Side-chain replacements in a minibinder against a DUF3224 protein

The target was a DUF3224 domain-containing protein from Acidobacteriota: MNKQITVPFQVTLWDLKPFDETPDNPTLSRGTVKKTFDGEFKGESVGEILMYSAVNGSAGYTIMDKVSGELRGRAGSFVIMHGATHTPEETSRAGGIIAPNSGTGELRGISGTVEFKSDENGKSIILDFAFADEN

The starting binder was: MIEKLEKKLREKFSDEEAEKILDAYKDLAEKYGLGDNSVELVIALAKKFDNAEELIKAMRGIFEMPV

Here is the predicted structure of the unmutated complex.
């Protein structure tokens, strides 16, 4: 059975470098994004991100995001693969998956999906997760 | 590294426009911790935008992604 929690976070680093600046193409960049989490999950993440940005204002990202800390008393780490796009016409959507078999320590066996939301109170992640040994 | 961004912006935009772009960059840097390489990204974007407001929107579209 999956459980769902919502965890506030802050972005503490955006360090992006362009790697394709071709004039008539979208700009492509890569770098590091760091976050801190303070809620039912407490910890941090360090992710390697790839982004595009088009001249019409569209942008998007994908990230391999290693999350480390404590989830409801279970200490360890896991990997989230997530992304989003934004265009002038539509609200950004952000989500992804907990990478299968990426859990370490007391988080071994974690699986699930994630969504990201942002509002006037800040950013949060919605974790919909389960552990293999709990079913 | 922000000095490099300012120099490049003033080469292309008016002083008033460059100040608006710099203010947006500084706001994002305070909110999200922009690293030194992020200056190079904004310089690259500035080459592709002639309108300061469109450049500011592009910067926000990148750094305000719900990561």
């Amino acid at each position: 059975m999956n459980k769902q929690i919502t965890v506030p976070f802050q972005v503490t680093l955006w360090d992006l470098k362009p790697f394709d600046e071709t004039p008539d193409n979208p700009t492509l960049s890569r770098g590091t994004v760091k976050k801190t989490f303070d809620g039912e999950f407490k910890g941090e993440s360090v992710g390697e991100i790839l982004m595009y940005s088009a001249v019409n204002g569209s942008a998007g990202y994908t990230i391999m995001d290693k999350v480390s800390g404590e989830l409801r008393g279970r200490a360890g780490s896991f990997v989230i693969m997530h992304g989003a796009t934004h265009t002038p016409e539509e609200t950004s959507r952000a989500g992804g998956i907990i990478a299968p078999n990426s859990g370490t320590g007391e988080l071994r066996g974690i699986s699930g999906t994630v969504e990201f939301k942002s509002d006037e109170n800040g950013k949060s992640i919605i974790l919909d997760f389960a552990f293999a040994d709990e079913n | 590294m922000i000095e490099k961004l300012e120099k490049k912006l003033r080469e292309k935009f008016s002083d008033e426009e460059a100040e608006k772009i710099l203010d947006a960059y500084k706001d994002l840097a305070e909110k999200y911790g922009l690293g030194d390489n992020s200056v190079e990204l904004v310089i690259a974007l500035a080459k592709k935008f002639d309108n300061a407001e469109e450049l500011i929107k592009a910067m926000r579209g990148i750094f305000e992604m719900p990561v």

All structures and effects on binding described here were predicted by computation, and none was measured.

Introducing L34I and L41K into the binder sharply lowered its predicted affinity. Ile34 still touched target Trp14, while Lys41 gave up leucine's contact with target Pro18 and hydrogen-bonded to Ser29 and Ser53. Those bonds may not have repaid the cost of placing a charge beside the target's nonpolar Leu16. The starting design remained the running best.

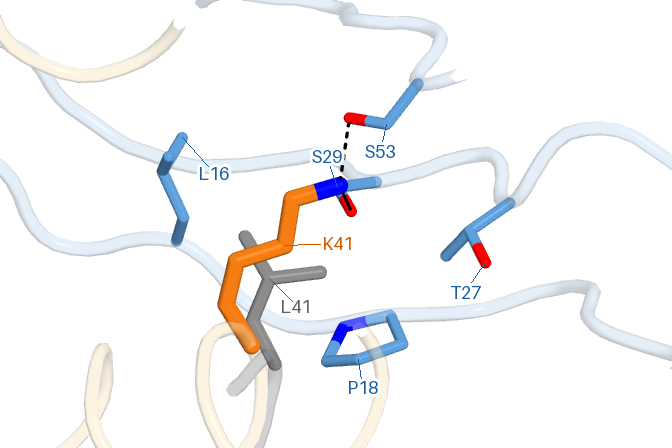
L41K, with the old side chain gray, the new one orange, and target Leu16, Pro18, Ser29 and Ser53 blue. Only one of the repeated predictions is pictured each time, with dashes for its possible hydrogen bonds; the discussion ignores those that don't recur across predictions.

The binder was changed by N37H and L41F, and enhanced binding was predicted. His37 kept asparagine's hydrogen bonds to target Asp15 and its contact with Lys17. Phe41 still met target Leu16 and Ser29 but reached Ser53 instead of Pro18, perhaps covering the strands better with its broad ring. Both replacements were carried forward, their separate contributions unknown.

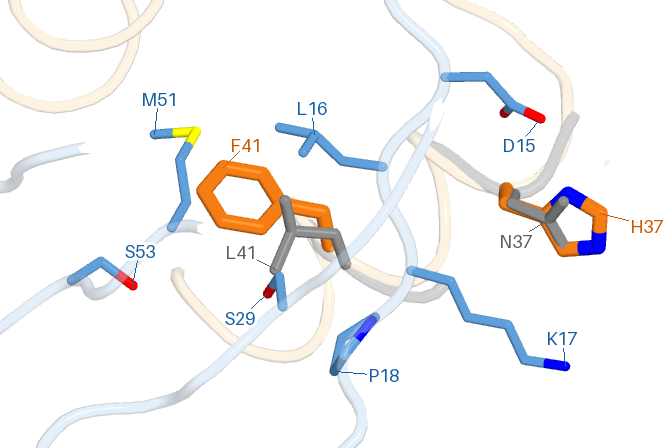
N37H and L41F with target Asp15, Leu16, Lys17, Ser29 and Ser53.

For F49M with V67D, the computed effect on binding was strongly unfavorable. Binder position 49 was peripheral with either side chain. Val67 had nestled among target Trp14, Val33, Ile49 and Tyr61; aspartate lost the two aliphatic partners and formed a salt bridge with target Lys123, apparently a poor exchange.

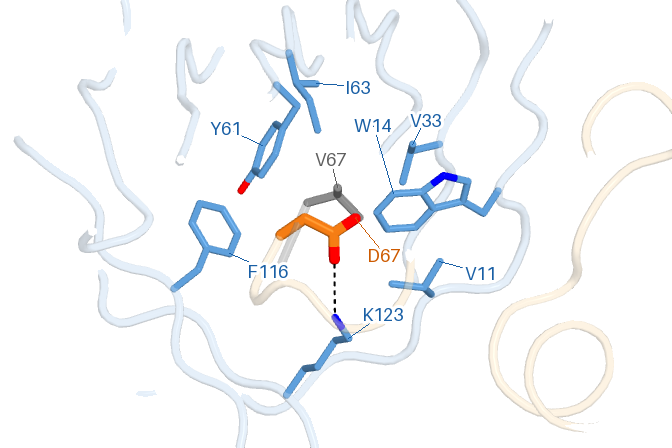
V67D with target Trp14, Val33, Tyr61 and Lys123.

Carrying K47N and V67D, the modelled complex appeared far less stable than the running best. Asn47 forfeited the salt bridge to target Glu21. Asp67 again paired with target Lys123, this time losing all of valine's nonpolar contacts. Together, the two Asp67 mutants suggested that this pocket disfavored a carboxylate.

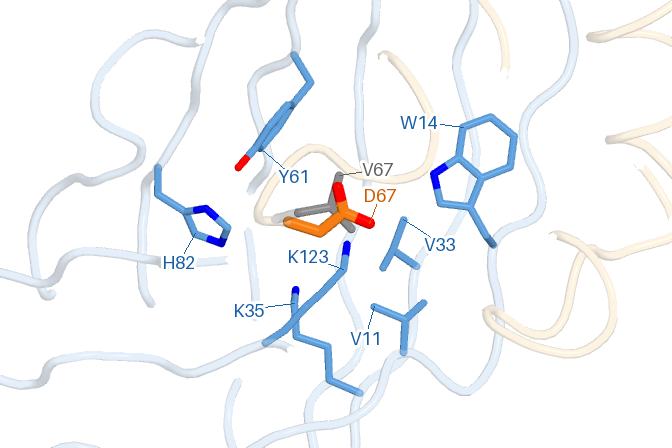
V67D with target Trp14, Val33, Lys35, Tyr61 and Lys123.

The binder was modified through F41V and G61K, and its predicted affinity fell. The shorter Val41 touched target Leu16 and Lys17 but no longer reached Ser29 or Ser53. Lys61 bonded to the backbone of target Gly57 and lay against Ala59 and His86, gains that may have been outweighed by losing the ring.

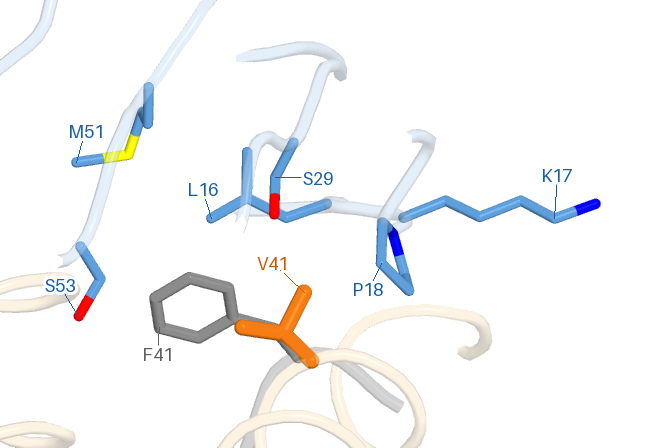
F41V with target Leu16, Lys17, Ser29 and Ser53.

Introducing A58L and E64S gave a decline in predicted binding. Leu58 pressed against target Gly57, which alanine had only grazed, and Ser64, like glutamate, hardly met target Lys123. Elsewhere, binder Tyr32 lost target Lys123 while binder Ile62 gained nonpolar partners. The contacts did not clearly explain the decline.

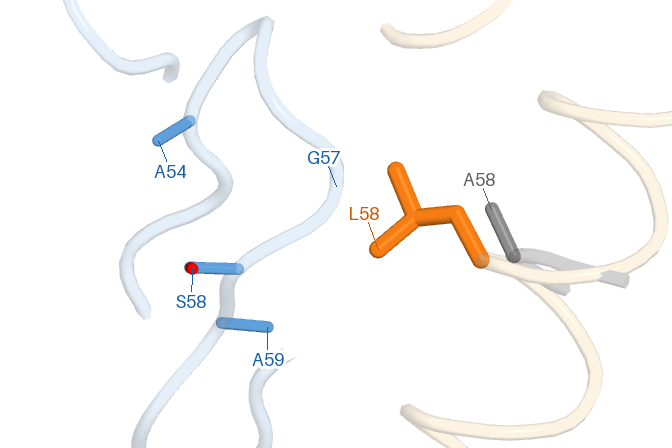
A58L with target Ala54, Gly57, Ser58 and Ala59.

Introducing F63N and E64Y greatly lowered the binder's expected affinity. Phe63 had rested on target Trp14 and Leu16, whereas Asn63 offered only a backbone hydrogen bond to target Lys123. Tyr64 found target His86, but this probably could not make up for uncovering the hydrophobic patch.

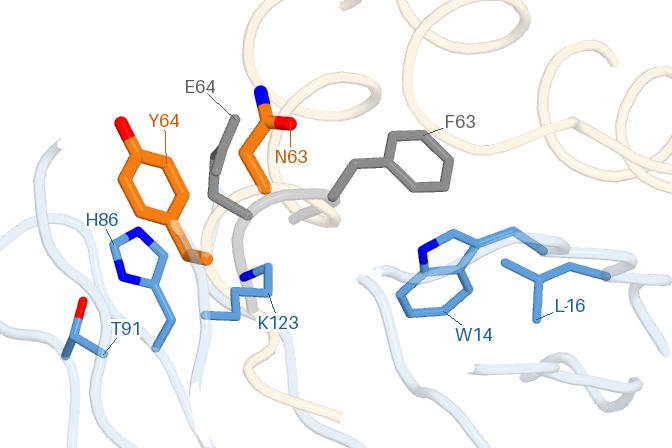
F63N and E64Y with target Trp14, Leu16, His86 and Lys123.

The binder was changed by Y32F and P66K, and severe impairment of predicted binding followed. Phe32 stayed on target Val11 but lost the Lys123 contact and the backbone bond to Trp14. Lys66 kept proline's target partners, Ala94 and Phe116, and added others. Losing either the tyrosine hydroxyl or proline's restraint on the binder's tail could have been responsible.

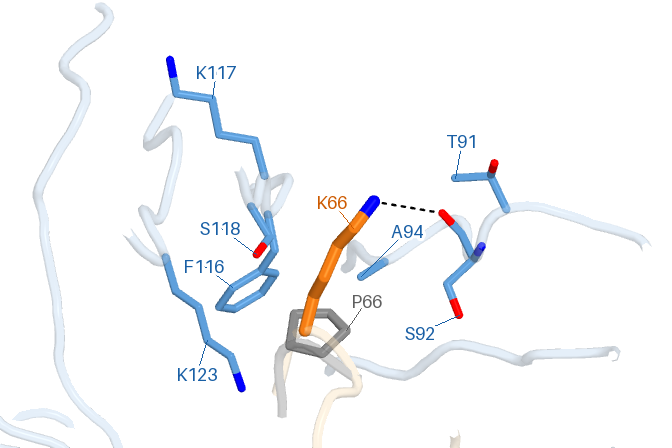
P66K with target Ala94, Phe116, Lys117 and Ser118.

For D36S with F49V, the predicted effect was highly unfavorable for binding. Ser36 lost the backbone hydrogen bond to target Asp15, and Val49 withdrew from the region around target Val55 that phenylalanine had brushed. These small local changes did not readily account for so large an effect.

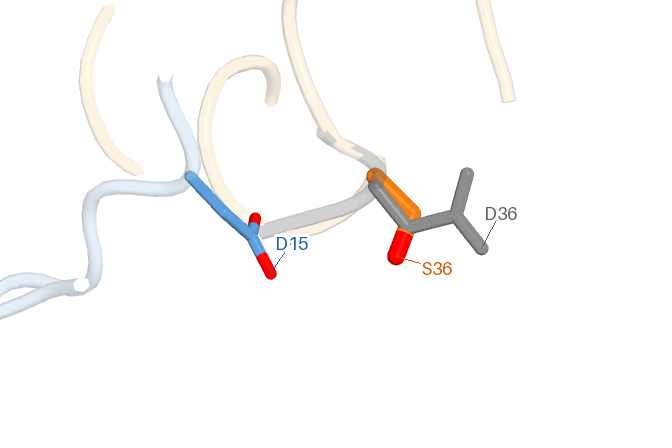
D36S with target Asp15.

Carrying F49L and F63E, the predicted complex appeared less stable than the running best. Leu49 made firmer contact with target Val55, but Glu63 left target Trp14 and Leu16, bonding only through its backbone to target Lys123. As with asparagine, a polar group seemed a poor substitute for the phenyl ring.

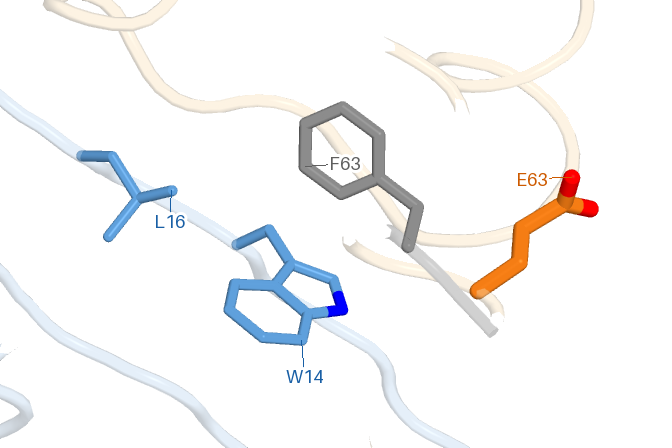
F63E with target Trp14 and Leu16.

The binder was modified through D36E and S38T, and its computed affinity rose. Glu36 preserved the backbone bond to target Asp15, and Thr38 preserved serine's bonds to the backbone of target Trp14 and Leu16. The unchanged contacts left the gain unexplained, although glutamate's greater helix propensity might have helped. This mutant became the running best.

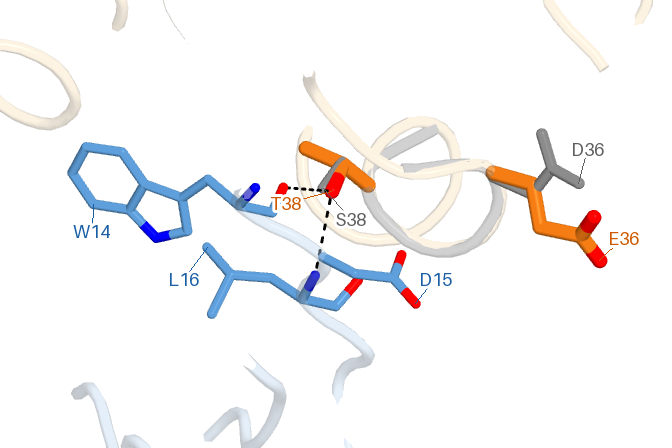
D36E and S38T with target Trp14, Asp15 and Leu16.

Introducing G35I and K48S gave a steep decline in modelled binding. Binder positions 32, 33 and 35 all lost their backbone bonds to target Trp14, suggesting that branched isoleucine distorted a loop suited to glycine. Ser48 bonded to target Thr27 but lacked lysine's reach to Asn25 and Val55.

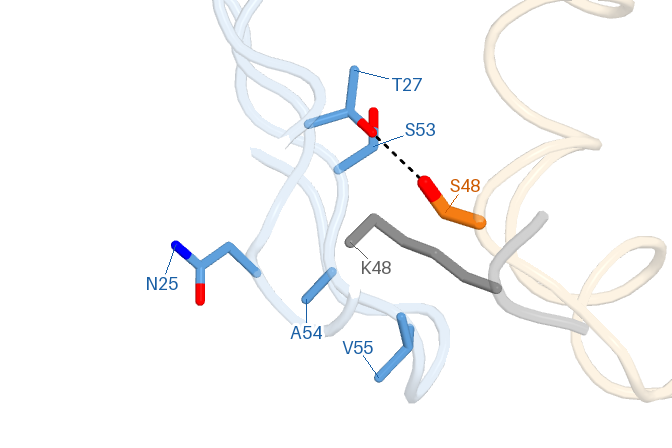
K48S with target Asn25, Thr27 and Val55.

Introducing H37G and F63W into the binder markedly lowered its predicted affinity. Gly37 retained a backbone bond to target Asp15 but surrendered histidine's side-chain contacts with Asp15 and Lys17, and may have loosened its helix. Trp63, though larger than phenylalanine, held only target Trp14, losing Leu16 and the backbone bond to Lys123.

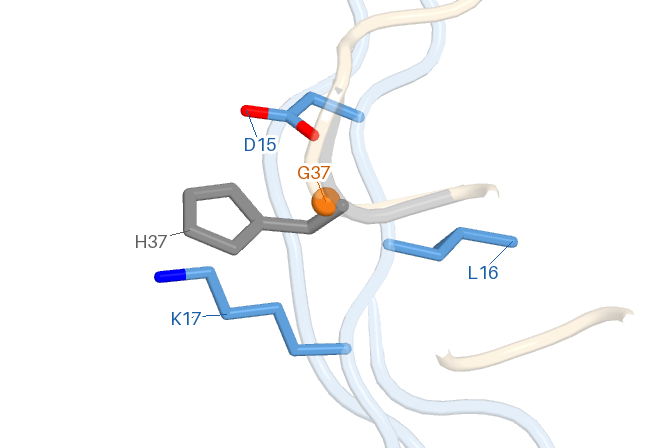
H37G with target Asp15, Leu16 and Lys17.

The binder was changed by G35A and F41L, and a large impairment of binding was predicted. Ala35 kept its backbone bond to target Trp14, but binder Tyr32, Glu36 and His37 lost theirs to the same strand, so even a methyl group may have disturbed the loop. The return to Leu41 also removed the contact with target Ser53.

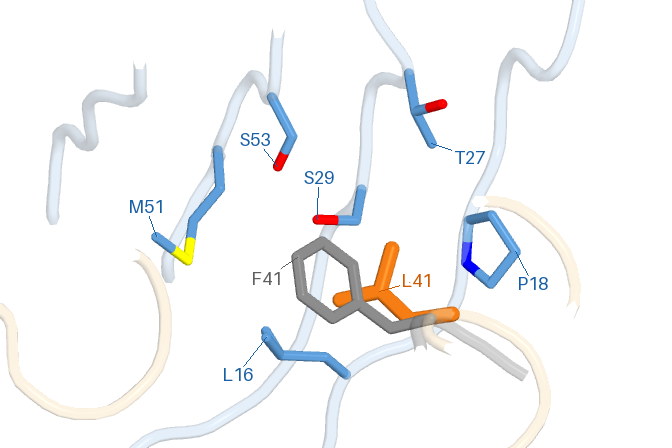
F41L with target Leu16, Pro18, Ser29 and Ser53.

For E40I with V67F, the computed effect on binding was favorable. Ile40 settled against target Lys17 and Pro18, which glutamate had scarcely reached. Phe67 exchanged target Val33 for Met51 and lost a backbone bond to His82, while keeping Trp14, Ile49 and Tyr61. Binder Phe41 also shifted onto target Trp14 and Met51, plausibly completing a hydrophobic cluster. Both replacements joined the running best.

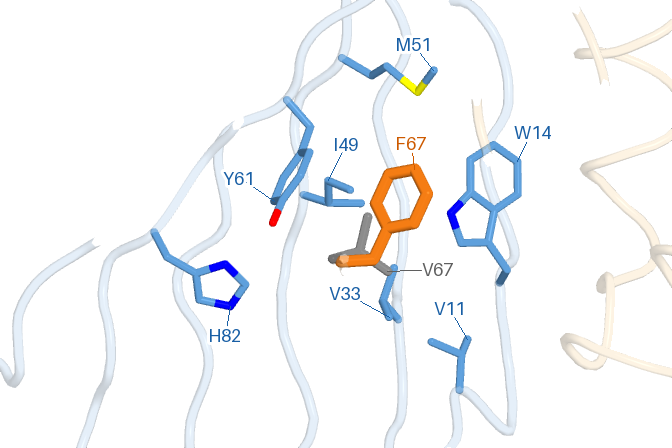
V67F with target Trp14, Val33, Ile49, Met51 and Tyr61.

Carrying L34I and L45M, the modelled complex appeared much less stable than the running best. Ile34 still lay on target Trp14, and Met45 lost only a glancing contact with target Ser53, so the contacts explained little. Since both Ile34 mutants fared badly, branching close to the backbone may have strained this loop.

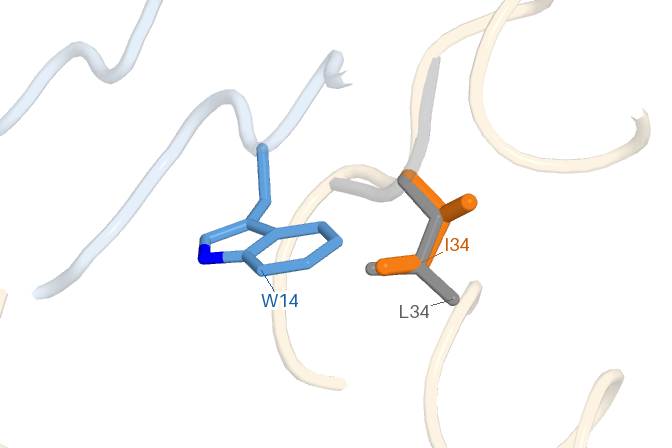
L34I with target Trp14.

The binder was modified through F63Y and F67W, and its expected affinity fell steeply. Tyr63 stayed on target Trp14 but lost the backbone bond to Lys123, while Trp67 kept phenylalanine's partners and added target Val33. Binder Tyr32 and Thr38, however, lost bonds to the target backbone, as though the larger rings had displaced the neighboring segment.

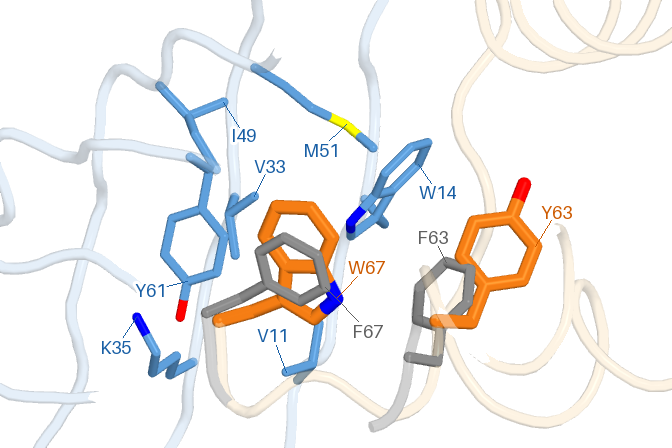
F63Y and F67W with target Trp14, Val33, Ile49, Met51 and Tyr61.

Introducing L34Y and F63Y gave a large decline in predicted binding. Tyr34 added contact with target Val11 and a hydrogen bond to Lys123, but Tyr63 came off target Trp14. Binder Tyr32 and Gly33 lost their backbone bonds to that tryptophan, suggesting that the extra bulk was accommodated at the expense of backbone pairing.

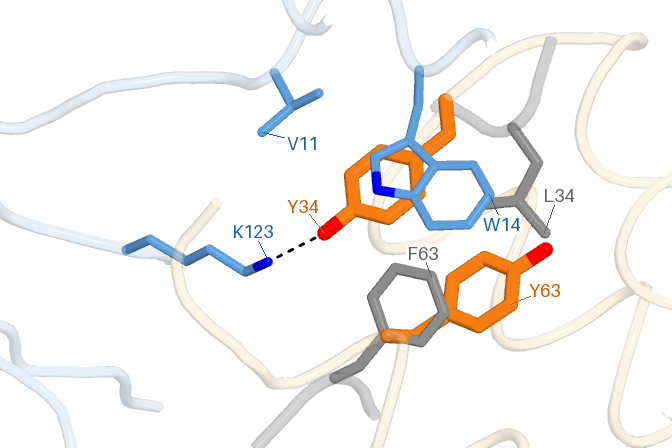
L34Y and F63Y with target Val11, Trp14 and Lys123, the old binder superimposed on the new pose.

The best design overall carried D36E, N37H, S38T, E40I, L41F and V67F. Its interface was modelled with confidence, and it was predicted to bind far better than the starting binder.

Its sequence was: MIEKLEKKLREKFSDEEAEKILDAYKDLAEKYGLGEHTVIFVIALAKKFDNAEELIKAMRGIFEMPF

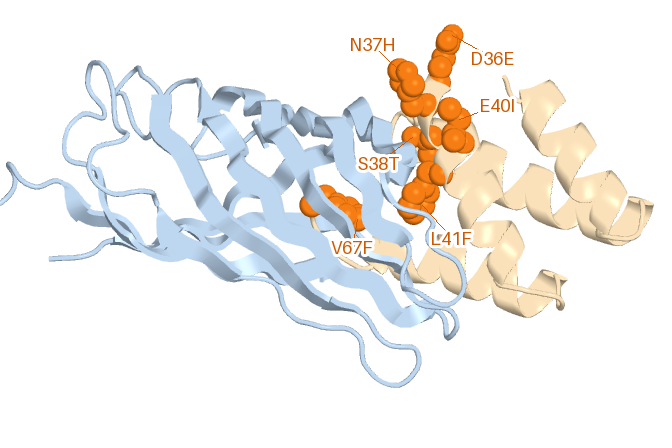
The whole final complex, with the target pale blue, the binder pale orange and the replaced side chains as orange spheres.

The predictions favored a binder whose residues 32 to 38 hydrogen-bonded along the target strand from Trp14 to Leu16. In the binder, that segment did best with Tyr32, Leu34 and a glycine at 35, followed by Glu36, His37 and Thr38. Beside it, the target's hydrophobic surface around Trp14, Ile49, Met51 and Tyr61 was best covered by phenylalanines at binder positions 41, 63 and 67, supported by Ile62, Met65 and Pro66. Farther out, nonpolar Ile40 of the binder lay against target Lys17 and Pro18, and the binder's long Lys47 and Lys48 reached target Glu21 and Asn25, respectively.

The predictions disfavored mutants with a charge at binder position 41 or 67, a smaller side chain at 41, a polar or larger one at 63, or replacements at 34 and 35. New contacts often failed to compensate for lost backbone bonds or hydrophobic cover. Because replacements were always made in pairs, each preference at a single position remained an inference.